Fitting a minibinder to a thermonuclease family protein

A threonine, flanked by a valine and two asparagines, sits in a loop on a thermonuclease family protein from Hyphomicrobiales. That loop and the neighbouring strands formed the site for a 64-residue helical minibinder. Every structure and outcome here was computed, and nothing was measured.

Target sequence: MINRVHTVPGILMVCGFVVFPNLTFSQELTGTVTAVIDGDTIAMNELRIRLCGIDAPEDGKTGAHEAQRFLELAARGKLARCIPVGGGSVCDTRSDVTNNGRVVAQCFVDGEDMADMLTREGLACDWPKFSGGAYDQAKCSIE

Starting binder: QPLPGESVEEFAERLREAIRNNPKKGSAAKLKELDDIIEQLVEALDSGNRQAAEYFLQAFQRVL

Computed backbone of the complex, before any changes:
């Protein structure tokens, strides 16, 4: 038996388990998409949000402008709903919660998953390490 | 979770001290991630963006 009671301010300690009541919940984020930064990154609520589980071409690569333009037409100026990793996204338990100062999330516009739209159009690759195969209809996959 | 009267810069330094005093040494990648989170937390607090500040504070606690 290795259970220890720890006294830590702001943290509930129960029977040898450390319970952080807010670590498994991230609130859904809703707001207007104010910019599309590139083919897998949007701006909403003054946050940069990276779409989880896919990879779009980097700036200067073939397809980068097409991916960004498609996402602009689909989402810019519209109300979006984003599920951060840890909050019930398809990337939960596989993806980090941040990436280069960006929120990592699954985002929807008009009831459509943005990453799903990009992969169906051939504008982004599935990244199964993080998506768990959620976008396996993509024409390409990362590793 | 700045203290009463604590500036955003003082709060950020307190978080950086928590990283330096953490007995579990992190990898270079983890330390960079924590620094990126602090930068975003500072920006959110300076702009009054409570939702962003709460998100990045939770992210800091998870990564630390």

At the start, the binder's second helix lay against target Thr98 and Gly101, while its third met target Leu29, Leu47, Pro84, Val97 and Val103. In each round, a script applied changes to the current lead, the best design so far.

1. With Y55F and F56Y, the complex was likely tighter than with the starting design. In helix 3, Phe55 gave up tyrosine's hydrogen bond to the target's Val97 backbone but packed against Val97 and Thr98 as well as Pro84 and Val103. Tyr56 kept target Leu47 and Thr98, lost Val103, and hydrogen-bonded to the Gly101 backbone. The hydroxyl may have been better placed at 56. This became the current lead.

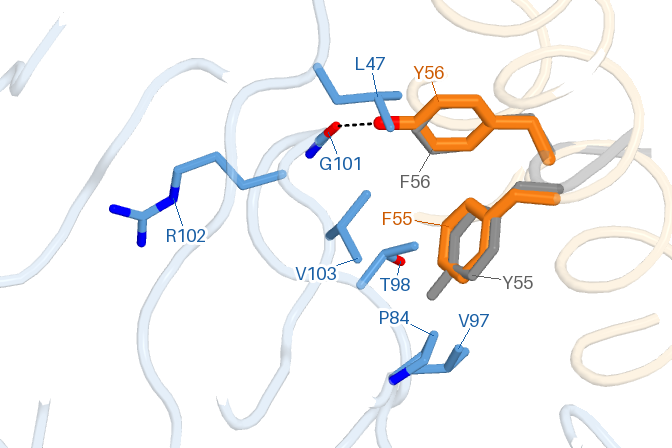
Y55F and F56Y beside target Leu47, Val97, Gly101 and Val103, with old side chains gray, new ones orange and target residues blue. Here and below, any dashes link polar atoms that lie close in one sampled model; the description keeps to bonds found in a majority of the models.

2. In the Q1S and F55W variant, predicted recognition of the target was poorer than in the current lead. No reliable pose emerged. Binder Gln1 had made no lasting contact, so suspicion fell on tryptophan, perhaps too bulky for the largely hydrophobic patch under Phe55.

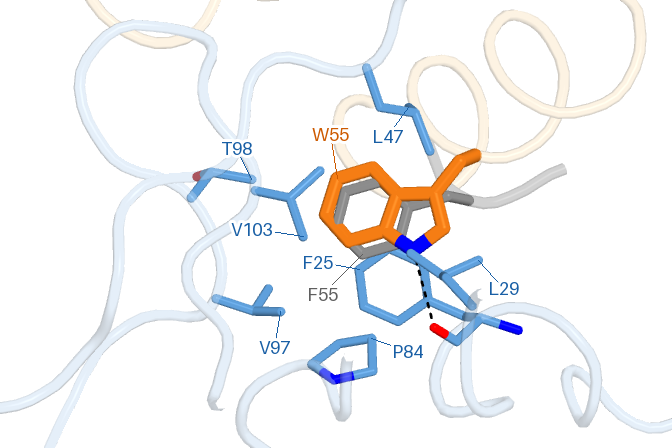
F55W among target Leu29, Pro84, Val97 and Val103.

3. With D36E and F55Y, the binder likely ranked below the current lead. Its placement became uncertain. Asp36, in helix 2, had only grazed target Asn100 and Gly101. Tyr55 had been workable beside Phe56 at the start, so the trouble may have been adjacent tyrosines or the longer acid.

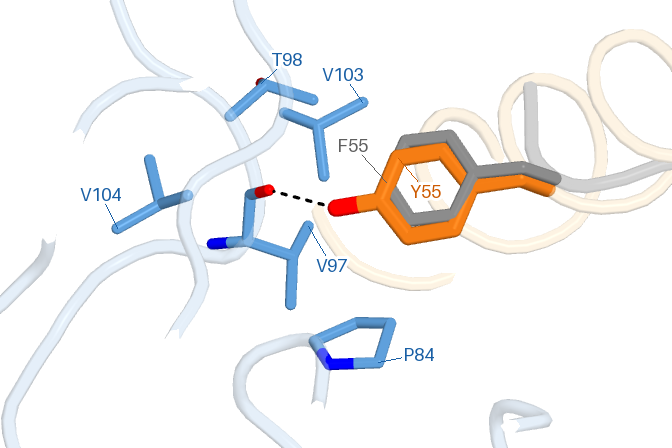
F55Y near target Pro84, Val97, Thr98 and Val103.

4. D36H and A52E gave a complex that was likely far looser than the current lead's. The model could not settle on a pose. Ala52, in helix 3, had rested on target Leu47, and glutamate would bring bulk and charge to that greasy contact, though His36 may have contributed.

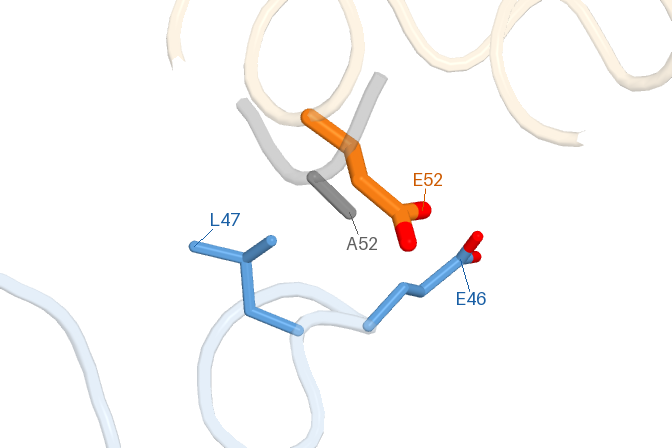
A52E beside target Glu46 and Leu47.

5. For A52E, E54V and A59E, all in helix 3, computed recognition was much poorer. No dependable pose remained. Binder Glu54 had brushed target Gln27, and Ala59 had brushed Phe25, Val97 and Thr98. Both alanines faced hydrophobic side chains, plausibly poor company for acids.

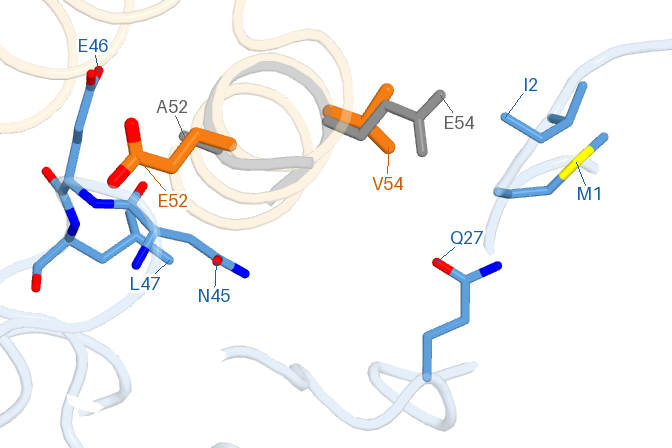
A52E and E54V laid onto the earlier pose, near target Gln27, Glu46 and Leu47.

6. Carrying E33D and Q51E, the binder likely ranked far below the current lead. It had no convincing placement. Glu33, in helix 2, had hydrogen-bonded to target Thr98 despite the like charge of Asp96 nearby, and aspartate may have fallen short. Glu51 would also put a charge where helix 3's Gln51 had touched target Leu29.

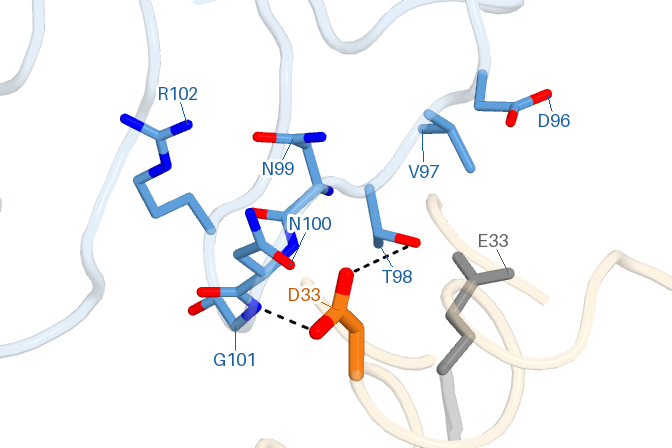
E33D beside the target loop from Asp96 to Arg102.

7. With E33W and I37Y, the complex was likely much looser. Its geometry was unresolved. Binder Glu33 had bonded to target Thr98, and Ile37 had touched it lightly. Two large rings probably crowded the loop while removing the carboxylate's hydrogen bond.

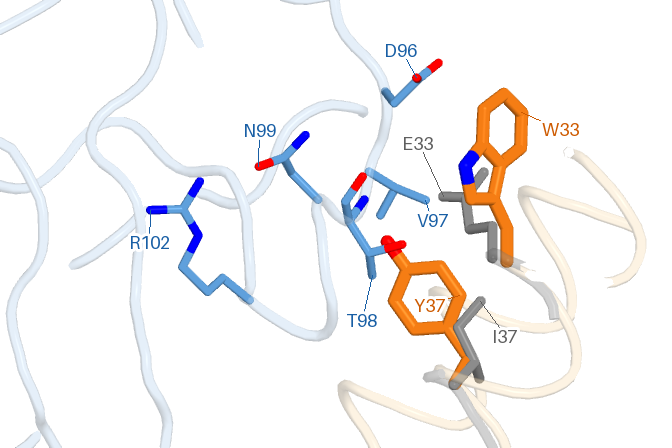
E33W and I37Y laid onto the earlier pose, near target Asp96, Thr98 and Asn99.

8. In the D36N and V63R variant, predicted recognition improved over the current lead. Neutral Asn36 packed against target Asn100, which aspartate had only skimmed. Late in helix 3, Arg63 traded valine's faint contact with target Val97 for one with Asp96. Binder Glu33 gained packing against target Thr98 and Asn99, bonded to the Asn99 backbone, and no longer sat close to Asp96. Less negative charge near this loop may have helped. Both changes were kept.

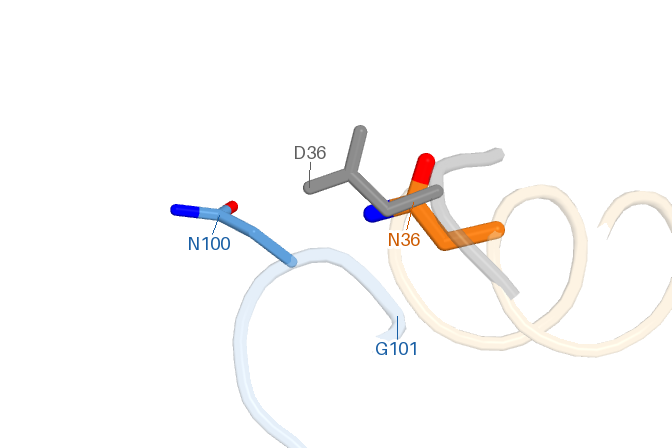
D36N beside target Asn100 and Gly101.

9. With E33Q and R62K, the binder likely ranked well below the current lead. No trustworthy pose was found. Binder Arg62 had hardly touched target Phe25, whereas Glu33 had hydrogen-bonded to Thr98 and the backbone of Asn99, Asn100 and Gly101. A carboxylate can accept bonds through both oxygens, which glutamine's amide probably could not reproduce.

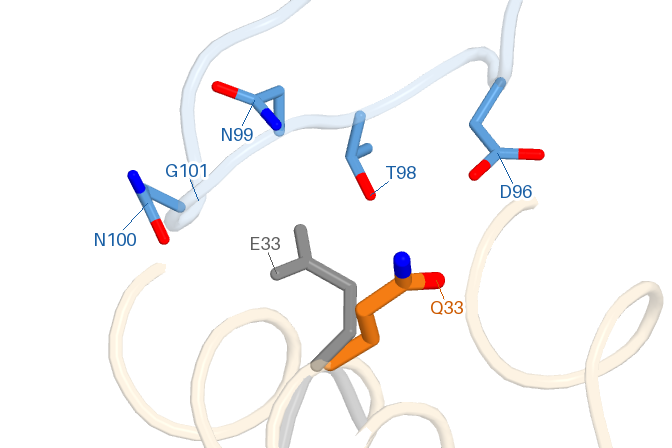
E33Q laid onto the earlier pose, near target Thr98, Asn99, Asn100 and Gly101.

10. The complex bearing Q51L, A52S and F55I was likely far looser. The binder's position became unclear. Gln51 had packed on target Leu29 and bonded to Asn45, Ala52 had met Leu47, and Phe55 had covered the hydrophobic patch. Removing an amide, adding a hydroxyl and losing the ring could each have hurt.

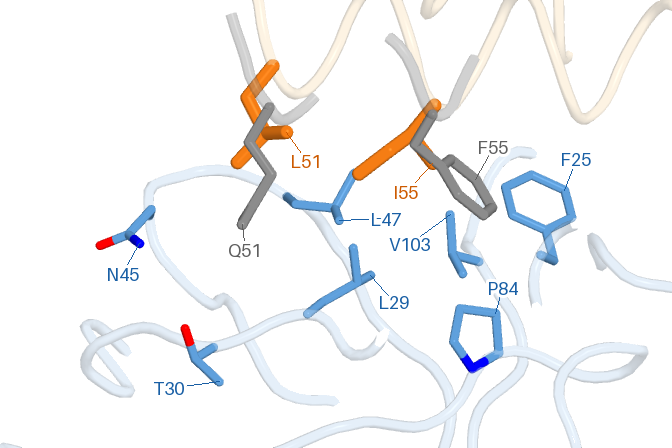
F55I and Q51L near target Leu29, Asn45, Pro84 and Val103.

11. With N49R and Q51L, modelled recognition was much poorer than in the current lead. No firm pose resulted. Binder Asn49, in the loop before helix 3, and Gln51 had both hydrogen-bonded to target Asn45, the former through its backbone. Leucine's side chain cannot hydrogen-bond, and arginine may have been too long.

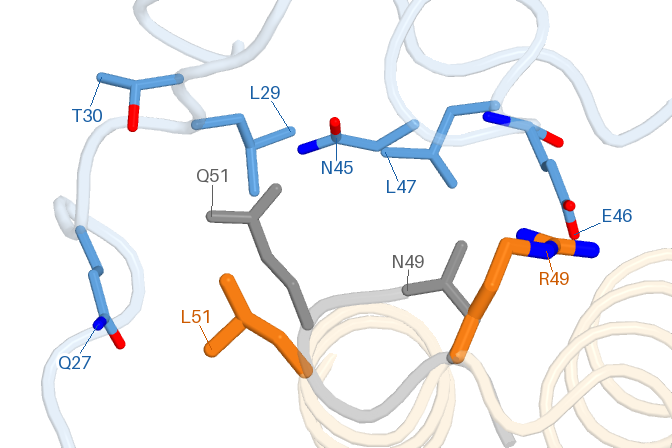
Q51L and N49R laid onto the earlier pose, near target Leu29, Asn45 and Glu46.

12. Given F55V and R62K, the binder likely ranked far below the current lead. Val55 reached only target Leu47, abandoning Pro84, Val97, Thr98 and Val103, although Lys62 picked up Val97. Binder Gln51 and Ala52 lost their packing, and Tyr56 its bond to target Gly101. The ring at 55 had apparently helped seat the whole helix.

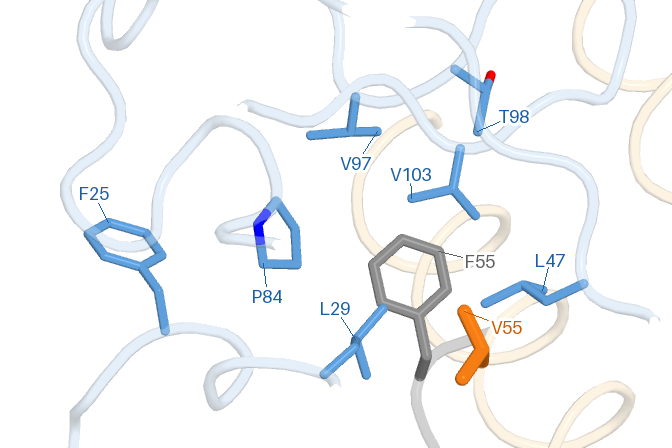
F55V among target Leu47, Pro84, Val97 and Val103.

13. With S47A and N49S, the complex was likely tighter than the current lead's. At the end of helix 2, Ala47 replaced serine's hydrogen bond to target Glu46 with packing. Ser49 likewise left the target's Asn45 backbone and packed against Glu46, while binder Gln51 gained a bond to the target's Thr30 backbone. Smaller side chains may have let this corner nestle closer. The pair was carried forward.

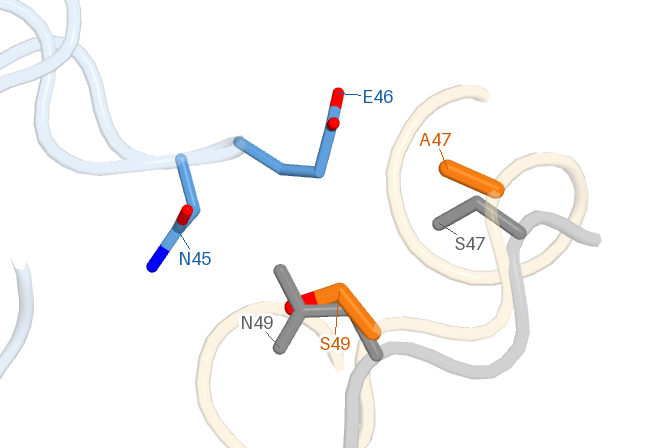
N49S and S47A beside target Asn45 and Glu46.

14. In the Q40L, Q58F and R63K variant, predicted recognition was far poorer. Leu40 kept glutamine's contact with target Gly101. Gln58 had grazed target Gln27, but Phe58 engaged Leu23, Thr24, Phe25 and Val97, and the binder's Arg14, Leu15 and Asn21 met target Phe17 or Cys15. Meanwhile, Lys63 lost the salt bridge that Arg63 had by then formed with target Asp96, and binder Ile37 left Thr98. The added contacts apparently did not compensate.

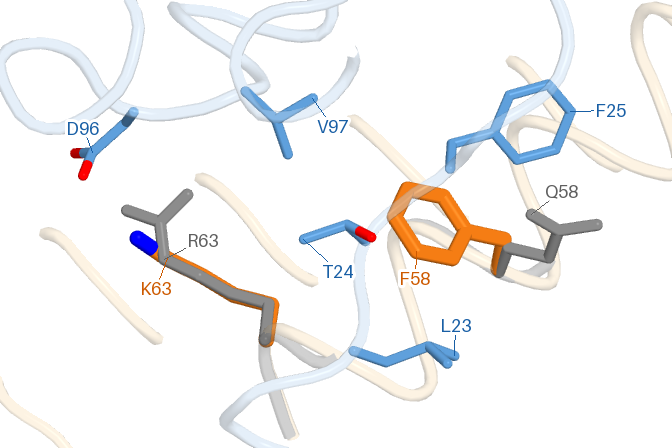
Q58F and R63K near target Leu23, Phe25, Asp96 and Val97, with the old binder laid onto the new pose.

15. With A47Y and F55W, the binder likely ranked far below the current lead. It could not be placed reliably. Ala47 had fitted against target Glu46, and Phe55 now also reached target Leu29. Both replacements were larger, suggesting crowding, as in round 2.

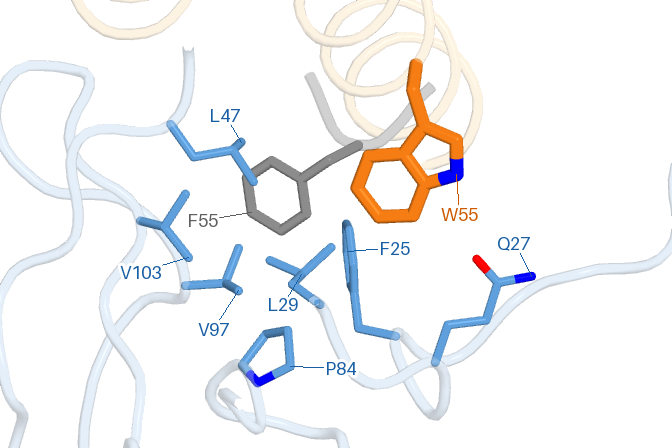
F55W laid onto the earlier pose, among target Leu29, Pro84, Val97 and Val103.

16. Q1M and E33I yielded a complex that was likely much looser. No clear pose survived. Binder Gln1 had lacked a steady partner, so the likelier cause was Ile33, whose side chain could make none of glutamate's hydrogen bonds to the target loop.

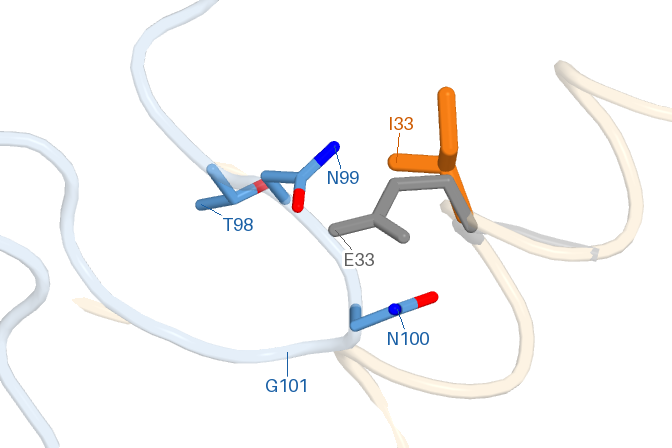
E33I laid onto the earlier pose, near target Thr98, Asn99, Asn100 and Gly101.

17. With A18E, D35E and E43K, computed recognition improved over the current lead. None of these positions, in helices 1 and 2, touched the target consistently before or after, so contacts did not explain the gain. All three changes were retained.

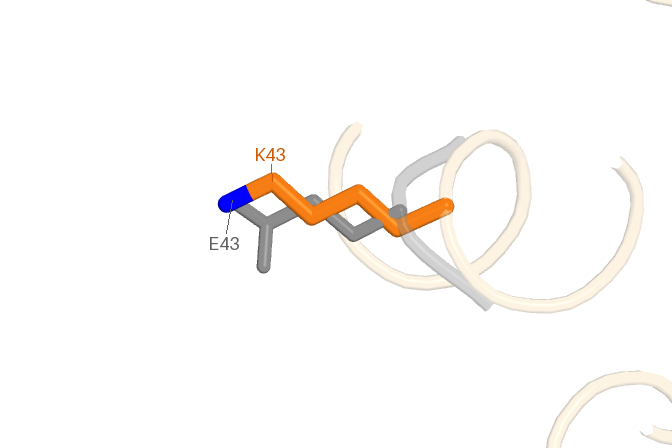
E43K, with no target residue close enough to be drawn.

18. Bearing N36D and R62E, the binder likely ranked below the current lead. Asp36 still packed on target Asn100, but binder Glu33 no longer did, and Glu62 lost arginine's light touch on target Phe25 and Ser26. Binder Ala52 and Phe55 gained target Glu46 and Leu47, respectively. Extra negative charge may have been unwelcome, consistent with round 8.

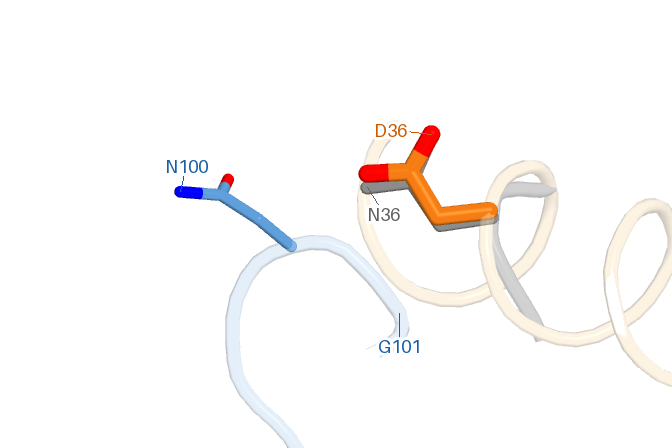
N36D beside target Asn100 and Gly101.

19. With E33S and Q51T, the complex was likely far looser than the current lead's. The pose became indeterminate. Both replacements were polar but short, so Ser33 probably could not span the target loop as glutamate had, nor Thr51 reach target Leu29 and the Thr30 backbone.

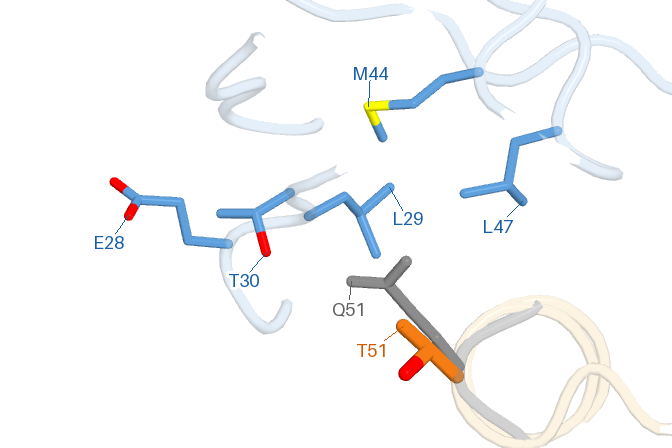
Q51T laid onto the earlier pose, near target Leu29, Thr30 and Leu47.

The best design came from round 17 and combined A18E, D35E, D36N, E43K, S47A, N49S, Y55F, F56Y and V63R. It was predicted to bind far better than the starting design, with a confidently modelled interface.

Final binder: QPLPGESVEEFAERLREEIRNNPKKGSAAKLKELENIIEQLVKALDAGSRQAAEFYLQAFQRRL

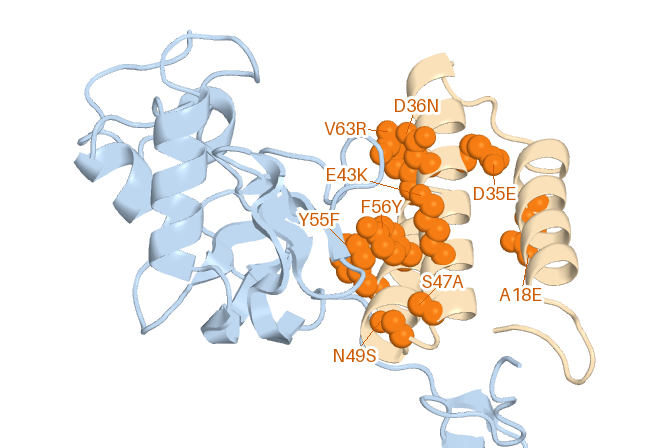
The final complex, with the target pale blue, the binder pale orange and side chains that differ from the start as orange spheres.

No change was tested alone, so what this target wants remains an inference. The predictions favored two anchors on the binder: Glu33, hydrogen-bonding to target Thr98 and the backbone from Asn99 to Gly101, and Phe55, covering target Leu29, Pro84, Val97, Thr98 and Val103. Around them, they favored Tyr56 bonding to the target's Gly101 backbone, Gln51 reaching Leu29 and Thr30, neutral Asn36 against Asn100, and Arg63 paired with Asp96. Binder Ile37 and Gln40 added packing on the same target loop, and small side chains at binder positions 47, 49 and 52 suited target Glu46 and Leu47. The predictions argued against replacing Glu33 or Gln51, putting tryptophan or a smaller aliphatic residue at 55, and adding acids to the binding face, especially at 52.